Nanobody design against 3-dehydroquinate dehydratase

The target is 3-dehydroquinate dehydratase from Acaryochloris marina.

Target sequence: MSRPSILVLHGPNLNLLGQREPGIYGSVTLEKINQQLLSLAESLKCNIEFYQSNHEGNLVDSIQEALGCHNGILINAAAYTHTSVAIRDALAAVAIPAVEVHLSNIYRREDFRHHSFIAPIVIGQISGFGAQSYSLGLQALIHHLQTQT

Starting nanobody, numbered sequentially along the chain: EVQLVESGGGLVQPGGSLRLSCAASGFTVSSYIMAWFRQAPGKEREGVSGILSSVDITYYADSVKGRFTISSDNAKNTVYLQMNSLRPEDTAVYYCARTDPNVLGSFRPSRYDYWGKGTLVTVSS

All structures, and all calls on whether a mutation helps, harms or preserves binding, are computed rather than measured.

Trial 1. Checked in silico, V55N/L104F looks like a downgrade from the starting design, which remains the reference. In the binder's CDR2, Val55 rests against target Glu31; Asn55 hardly reaches it, though binder Leu52 now makes contact there. In CDR3, Phe104 keeps the leucine's packing and backbone hydrogen bond with target Phe50, but trades target Asn34 for Leu38. Either lost contact could account for the decline.

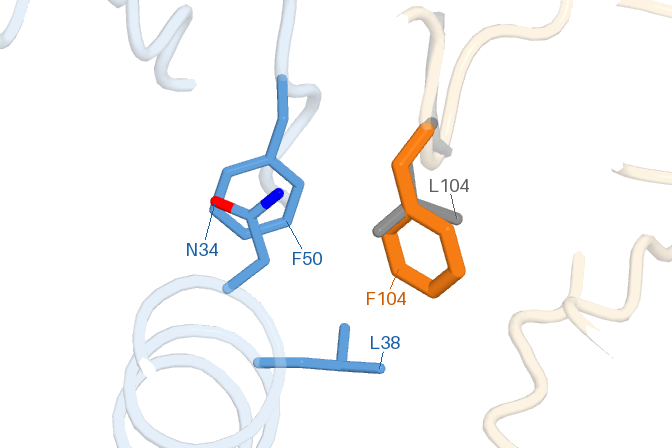
L104F with target Asn34, Leu38 and Phe50, showing the old side chain in gray, the new one in orange and target residues in blue. Here and below, any dashes link polar atoms that lie close in one sampled model; only those that persist from model to model count as bonds in the text.

Trial 2. With P101K/G105A installed, the binder is predicted to be superior, and it becomes the reference. Both mutations lie in CDR3. Pro101 has no lasting contact, whereas Lys101 forms a salt bridge with target Glu31. Gly105 only grazes target Ile48 and Glu49, while the methyl of Ala105 lies against target Phe50. Binder Arg108 and Arg111 also gain packing, on target Glu65 and Tyr51 respectively. Charge pairing and added nonpolar contact are both plausible contributors.

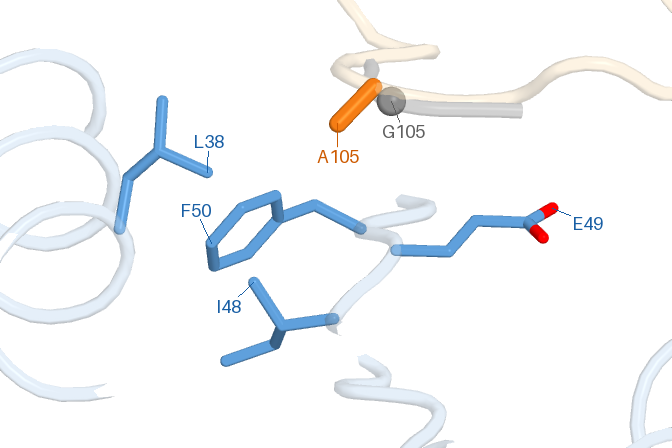
G105A with target Leu38, Ile48, Glu49 and Phe50.

Trial 3. T58L/Y59D likely makes the binder much looser than the reference, and no reliable complex is predicted. In the reference's CDR2, Thr58 has no steady contact and Tyr59 just brushes target Leu38, so direct contacts do not explain so large a drop. Replacing an aromatic ring with a carboxylate near a leucine may be unfavorable, or the pair may disturb the nanobody's own structure.

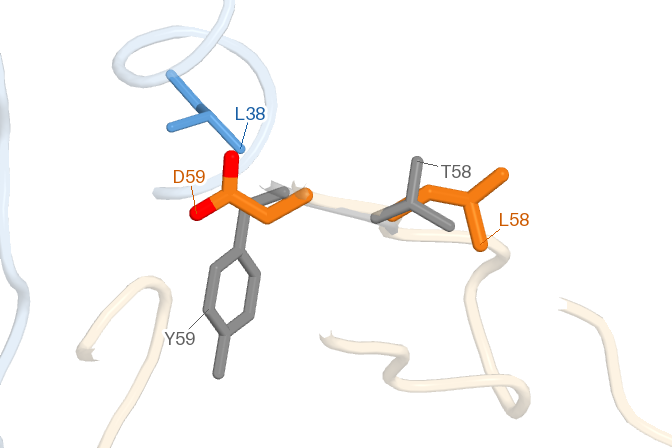
T58L/Y59D with target Leu38.

Trial 4. Were the binder to take on D56Y/R111Y, the expected result would be a loss of binding. CDR3 Arg111 lies against target Tyr51, hydrogen bonds to target Ser62 and forms a salt bridge with target Glu65. Tyr111 only skims these residues and has no charge to offer the glutamate, a likely cost. In CDR2, Tyr56 gives up the aspartate's faint contact with target Gln35. The binder's Lys101 salt bridge and Ala105 packing also disappear.

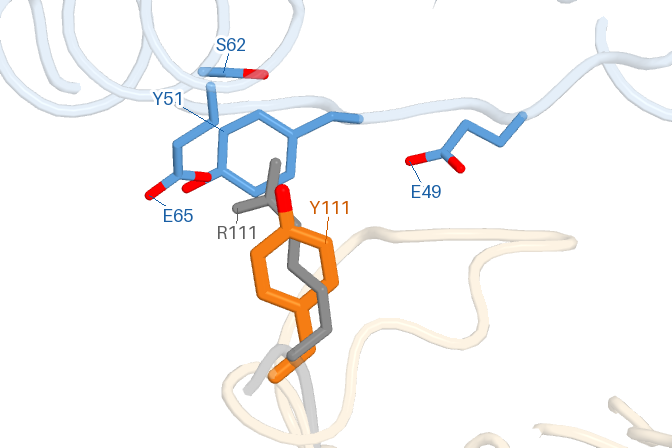
R111Y with target Glu49, Tyr51, Ser62 and Glu65.

Trial 5. For D100P/L104F, the computed call is about unchanged, and the reference stays. CDR3 position 100 has no steady target contact with either side chain. Phe104 keeps target Asn34 and Phe50 and adds Leu38, but binder Lys101 loses its salt bridge and Arg108 its packing on target Glu65. The gain and losses may cancel.

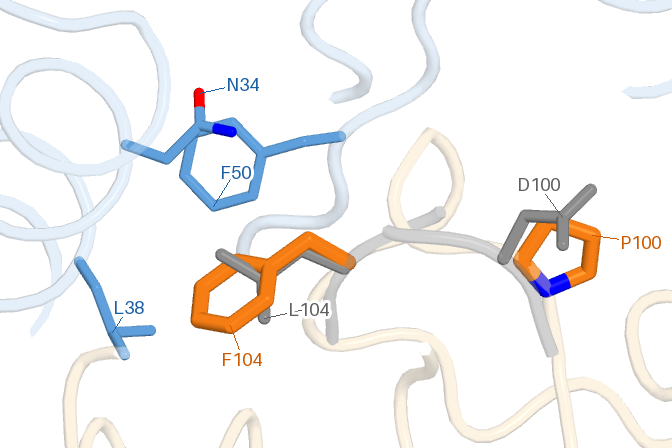
D100P/L104F with target Asn34, Leu38 and Phe50.

Trial 6. Modelled together, L104Q/A105E look like a severe downgrade, with no dependable placement on the target. Binder Leu104 and Ala105 both present nonpolar surface to target Phe50. Glutamine and glutamate are costly to shield from water against an aromatic ring, and Glu105 would bring negative charge near target Glu49. Either effect could contribute.

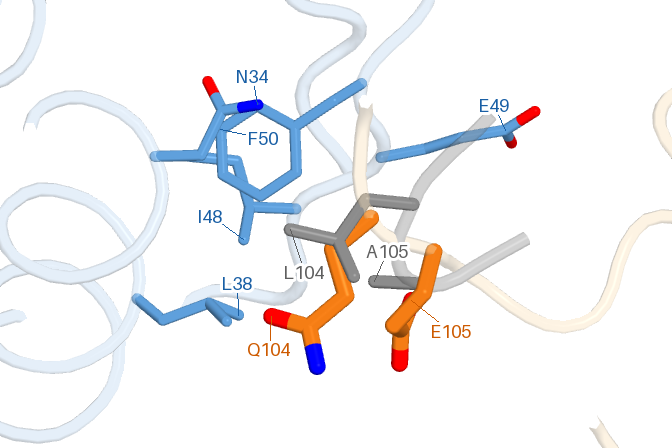
L104Q/A105E with target Asn34, Leu38, Ile48, Glu49 and Phe50.

Trial 7. With L104F/A105G in place, the binder is predicted to be inferior to the reference. Phe104 reaches target Leu38 but lets go of Asn34, and Gly105 loses the alanine's contact with target Phe50. Binder Arg111 leaves target Tyr51 and gains a salt bridge with Glu49. Phe104 also misses Asn34 beside glycine in trial 1, yet holds it beside alanine in trial 5, which suggests that its fit depends on its neighbor.

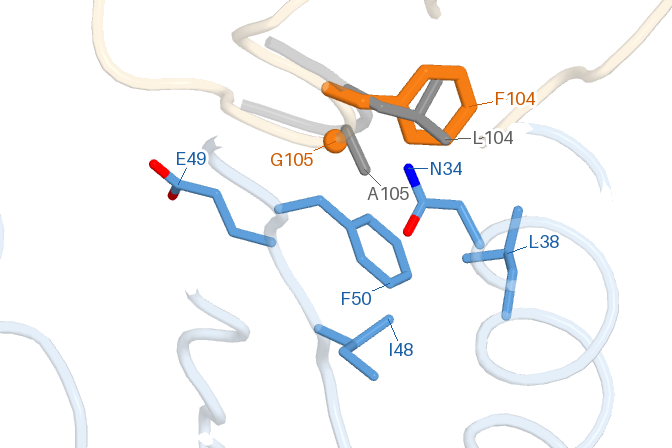
L104F/A105G with target Asn34, Leu38, Ile48, Glu49 and Phe50.

Trial 8. L52S/R111V likely loosens binding relative to the reference. Val111 is short and uncharged, and retains none of the arginine's contacts with target Tyr51, Ser62 and Glu65. In CDR2, Ser52 loses the leucine's marginal contact with target Glu31. The binder's Lys101 salt bridge and Arg108 packing go too. Together with trial 4, this suggests that a positive charge is useful at 111, although both trials include another mutation.

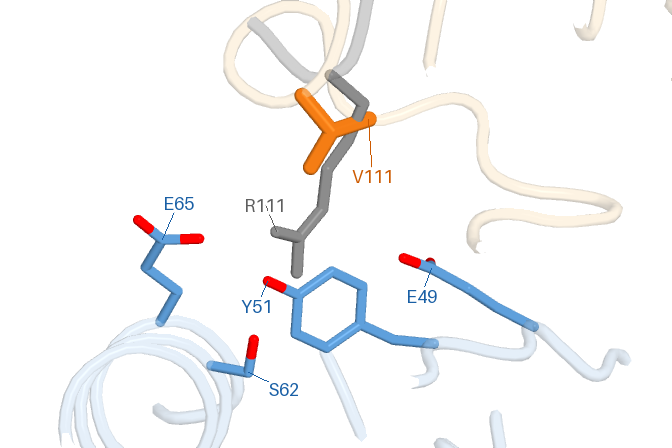
R111V with target Glu49, Tyr51, Ser62 and Glu65.

Trial 9. Adopting N102Q/S106Q would bring a large predicted loss of binding, with no trustworthy model of the complex. In the reference, these CDR3 residues sit along a target strand. Asn102 lies against target Gln52 and hydrogen bonds to its backbone through both main chain and side chain, while Ser106 hydrogen bonds to target Glu49. Glutamine is polar too, but longer than either, so it may overshoot these closely spaced partners.

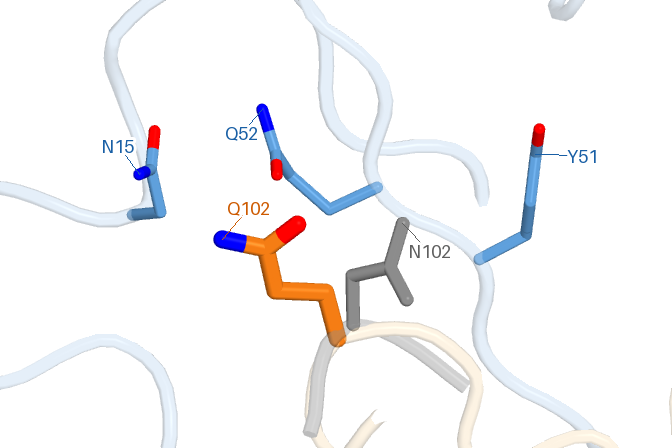
N102Q with target Asn15, Tyr51 and Gln52.

Trial 10. For T58P/R111K, the computed call is improved, and this design becomes the reference. Lys111 keeps the salt bridge to target Glu65 while giving up Tyr51 and Ser62, so charge may be the arginine's essential feature. Pro58 comes lightly against target Leu38, where threonine has no steady contact. Binder Ile57 gains packing on target Glu31, and framework Asp62 on target Arg3, though Asp62 also nears the like-charged target Glu42. The binder's Lys101 salt bridge and Arg108 packing are lost, so the contacts give no clear account of the gain.

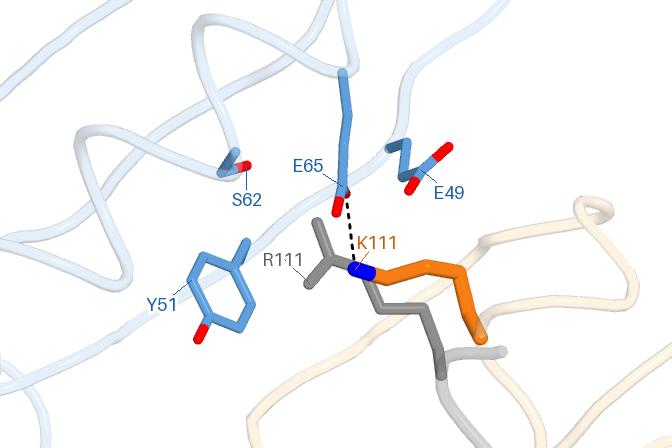
R111K with target Glu49, Tyr51, Ser62 and Glu65.

Trial 11. Checked in silico, N102R/L104I looks like a major downgrade. Arg102 still lies against target Tyr51 and Gln52 and keeps the main-chain pairing, but lacks the asparagine's additional hydrogen bond to the Gln52 backbone. Ile104, which branches closer to the backbone than leucine, holds target Phe50 but loses Asn34. In the framework, Asp62 and Lys65 lose packing on target Arg3 and Glu42. Side-chain shape probably matters here even when the backbone pairing survives.

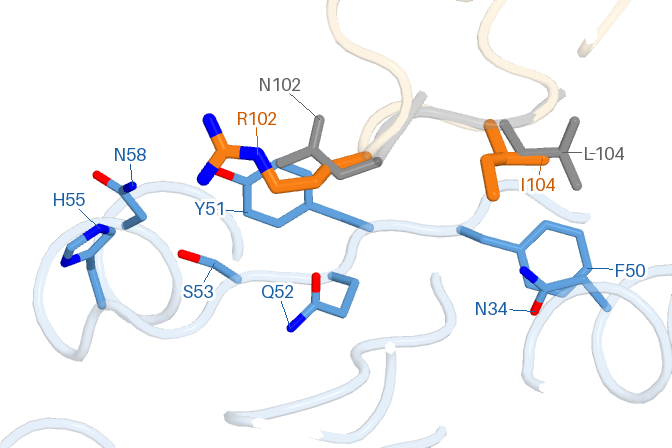
N102R/L104I with target Asn34, Phe50, Tyr51 and Gln52.

Trial 12. Carrying N102V/L104W, the binder is expected to prove inferior to the reference. Val102 preserves packing and main-chain pairing, but its side chain cannot hydrogen bond to the backbone of target Gln52. Trp104 spreads over target Glu31, Asn34, Gln35 and Phe50, while binder Asp62 loses packing on target Arg3. The broader contact may fail to repay the missing hydrogen bond, or the indole may itself fit poorly.

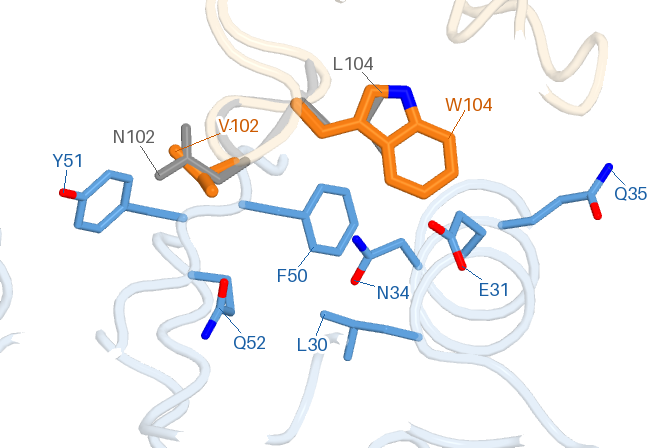
N102V/L104W with target Glu31, Asn34, Gln35, Phe50, Tyr51 and Gln52.

Trial 13. S31D/A105G likely leaves the binder neither tighter nor looser, and is not carried forward. CDR1 position 31 has no steady target contact before or after. Gly105 gives up target Phe50 and merely grazes Ile48 and Glu49. The alanine's methyl therefore seems dispensable in this background, which has leucine at 104, unless Asp31 compensates indirectly.

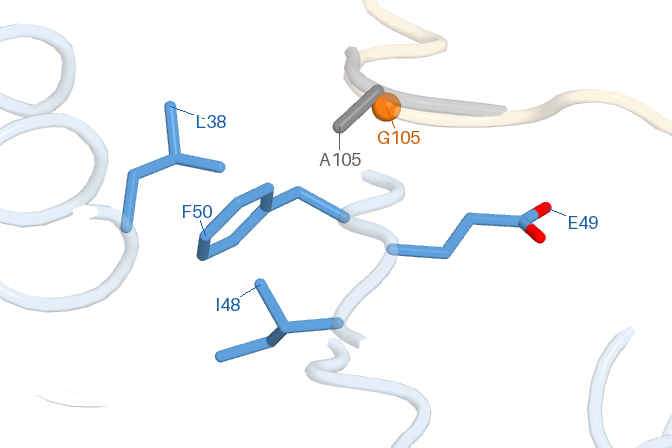
A105G with target Leu38, Ile48, Glu49 and Phe50.

Trial 14. Were the binder to acquire A105Y/R108Q, the prediction is a steep loss of binding, with no credible docked arrangement. Ala105 sits directly against target Phe50, where a tyrosine may not have room. CDR3 Arg108 forms salt bridges with target Glu49 and Glu65, which neutral glutamine cannot replace. Crowding and loss of charge cannot be separated here.

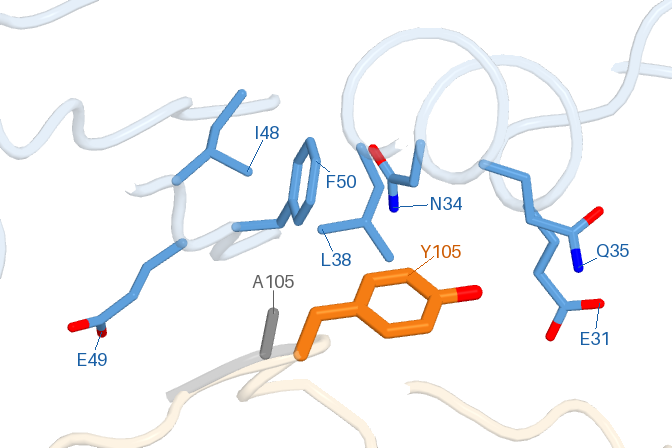
A105Y with target Glu31, Asn34, Gln35, Leu38, Ile48, Glu49 and Phe50.

Trial 15. For I57K/S106R, the computed call is weakened relative to the reference. In CDR2, Lys57 abandons the isoleucine's packing on target Glu31 and Gln35 for a salt bridge with Glu42. Arg106 still touches target Glu49, but hydrogen bonds to the Ile48 backbone instead. The whole binder shifts: its Val55 moves from target Glu31 to Gln35, its Ser54 and Lys101 engage Glu31, and its Asp62 loses the salt bridge to target Arg3. The new charge pairs apparently do not make up for the displaced fit.

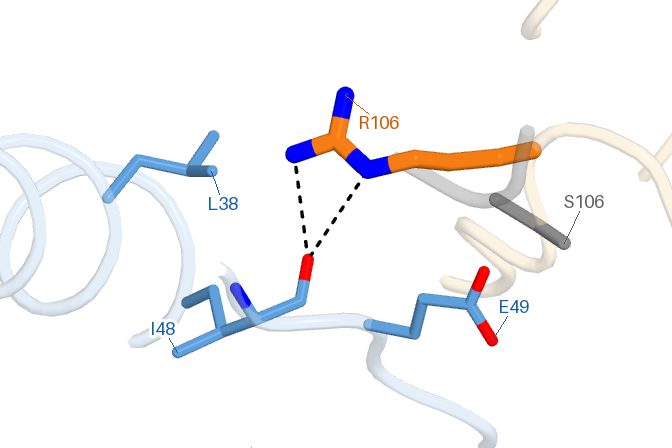
S106R with target Leu38, Ile48 and Glu49.

Trial 16. Modelled, I33V/L104F looks like an upgrade, and it becomes the reference. Phe104, here beside Ala105, adds target Leu38 while keeping Asn34, Phe50 and the backbone hydrogen bond, so the ring seems to span helix and strand well. CDR1 position 33 has no steady target contact as either residue. Binder Leu52 gains packing on target Glu31, and binder Asp62 loses packing on target Arg3. Given the earlier results with L104F, the benefit may depend on Val33 or on the mutations already carried.

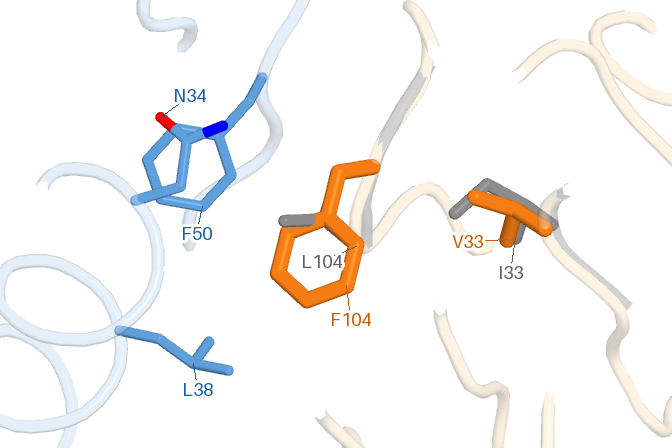
I33V/L104F with target Asn34, Leu38 and Phe50.

Trial 17. With P58T/F104Y installed, the binder is predicted to be far inferior to the reference. Thr58 brushes target Leu38 just as proline does. Tyr104 keeps target Asn34 and Phe50 but loses Leu38, perhaps because its hydroxyl is poorly accommodated there. Binder Leu52 and Ile57 lose packing on target Glu31, as does binder Lys65 on target Glu42. The proline may have helped position CDR2, so the drop cannot be assigned to tyrosine alone.

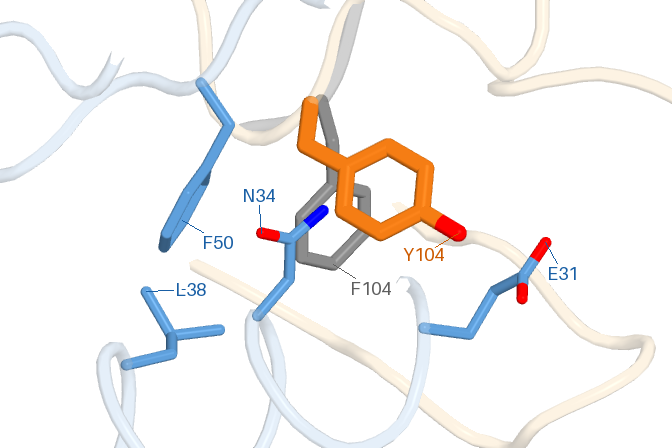
F104Y with target Glu31, Asn34, Leu38 and Phe50.

The best design is that of trial 16, carrying I33V/T58P/P101K/L104F/G105A/R111K. It is predicted to bind far better than the start, and its interface is modelled with confidence.

Final sequence: EVQLVESGGGLVQPGGSLRLSCAASGFTVSSYVMAWFRQAPGKEREGVSGILSSVDIPYYADSVKGRFTISSDNAKNTVYLQMNSLRPEDTAVYYCARTDKNVFASFRPSKYDYWGKGTLVTVSS

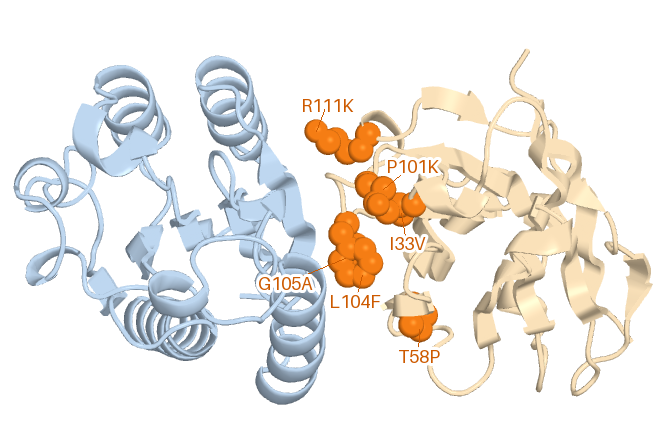
The final complex, with the target in pale blue, the binder in pale orange and side chains that differ from the start as orange spheres.

The predictions favor a CDR3 that pairs with the target strand from Glu49 to Gln52, though paired mutations make each single-position preference an inference. Binder position 102 suits asparagine, for its extra hydrogen bond to the Gln52 backbone, with Val103 against target Tyr51. Position 104 suits leucine or, in the final background, phenylalanine touching target Asn34, Leu38 and Phe50. Small residues fit next: alanine at 105 against Phe50, with glycine sometimes tolerated, and serine at 106 bonding to Glu49.

Around this core, the favored design keeps positive charge at binder positions 108 and 111 for target Glu49 and Glu65. Its nonpolar CDR2 residues Leu52, Val55 and Ile57 rest on the helix bearing target Glu31 and Gln35, and its framework Asp62 and Lys65 pair with target Arg3 and Glu42. Lys101 is retained without a steady salt bridge.

The predictions argue against replacing Asn102, putting glutamine or tyrosine at 104, placing long or bulky side chains at 105 or 106, neutralizing 108 or 111, and adding charges that displace the CDR2 packing.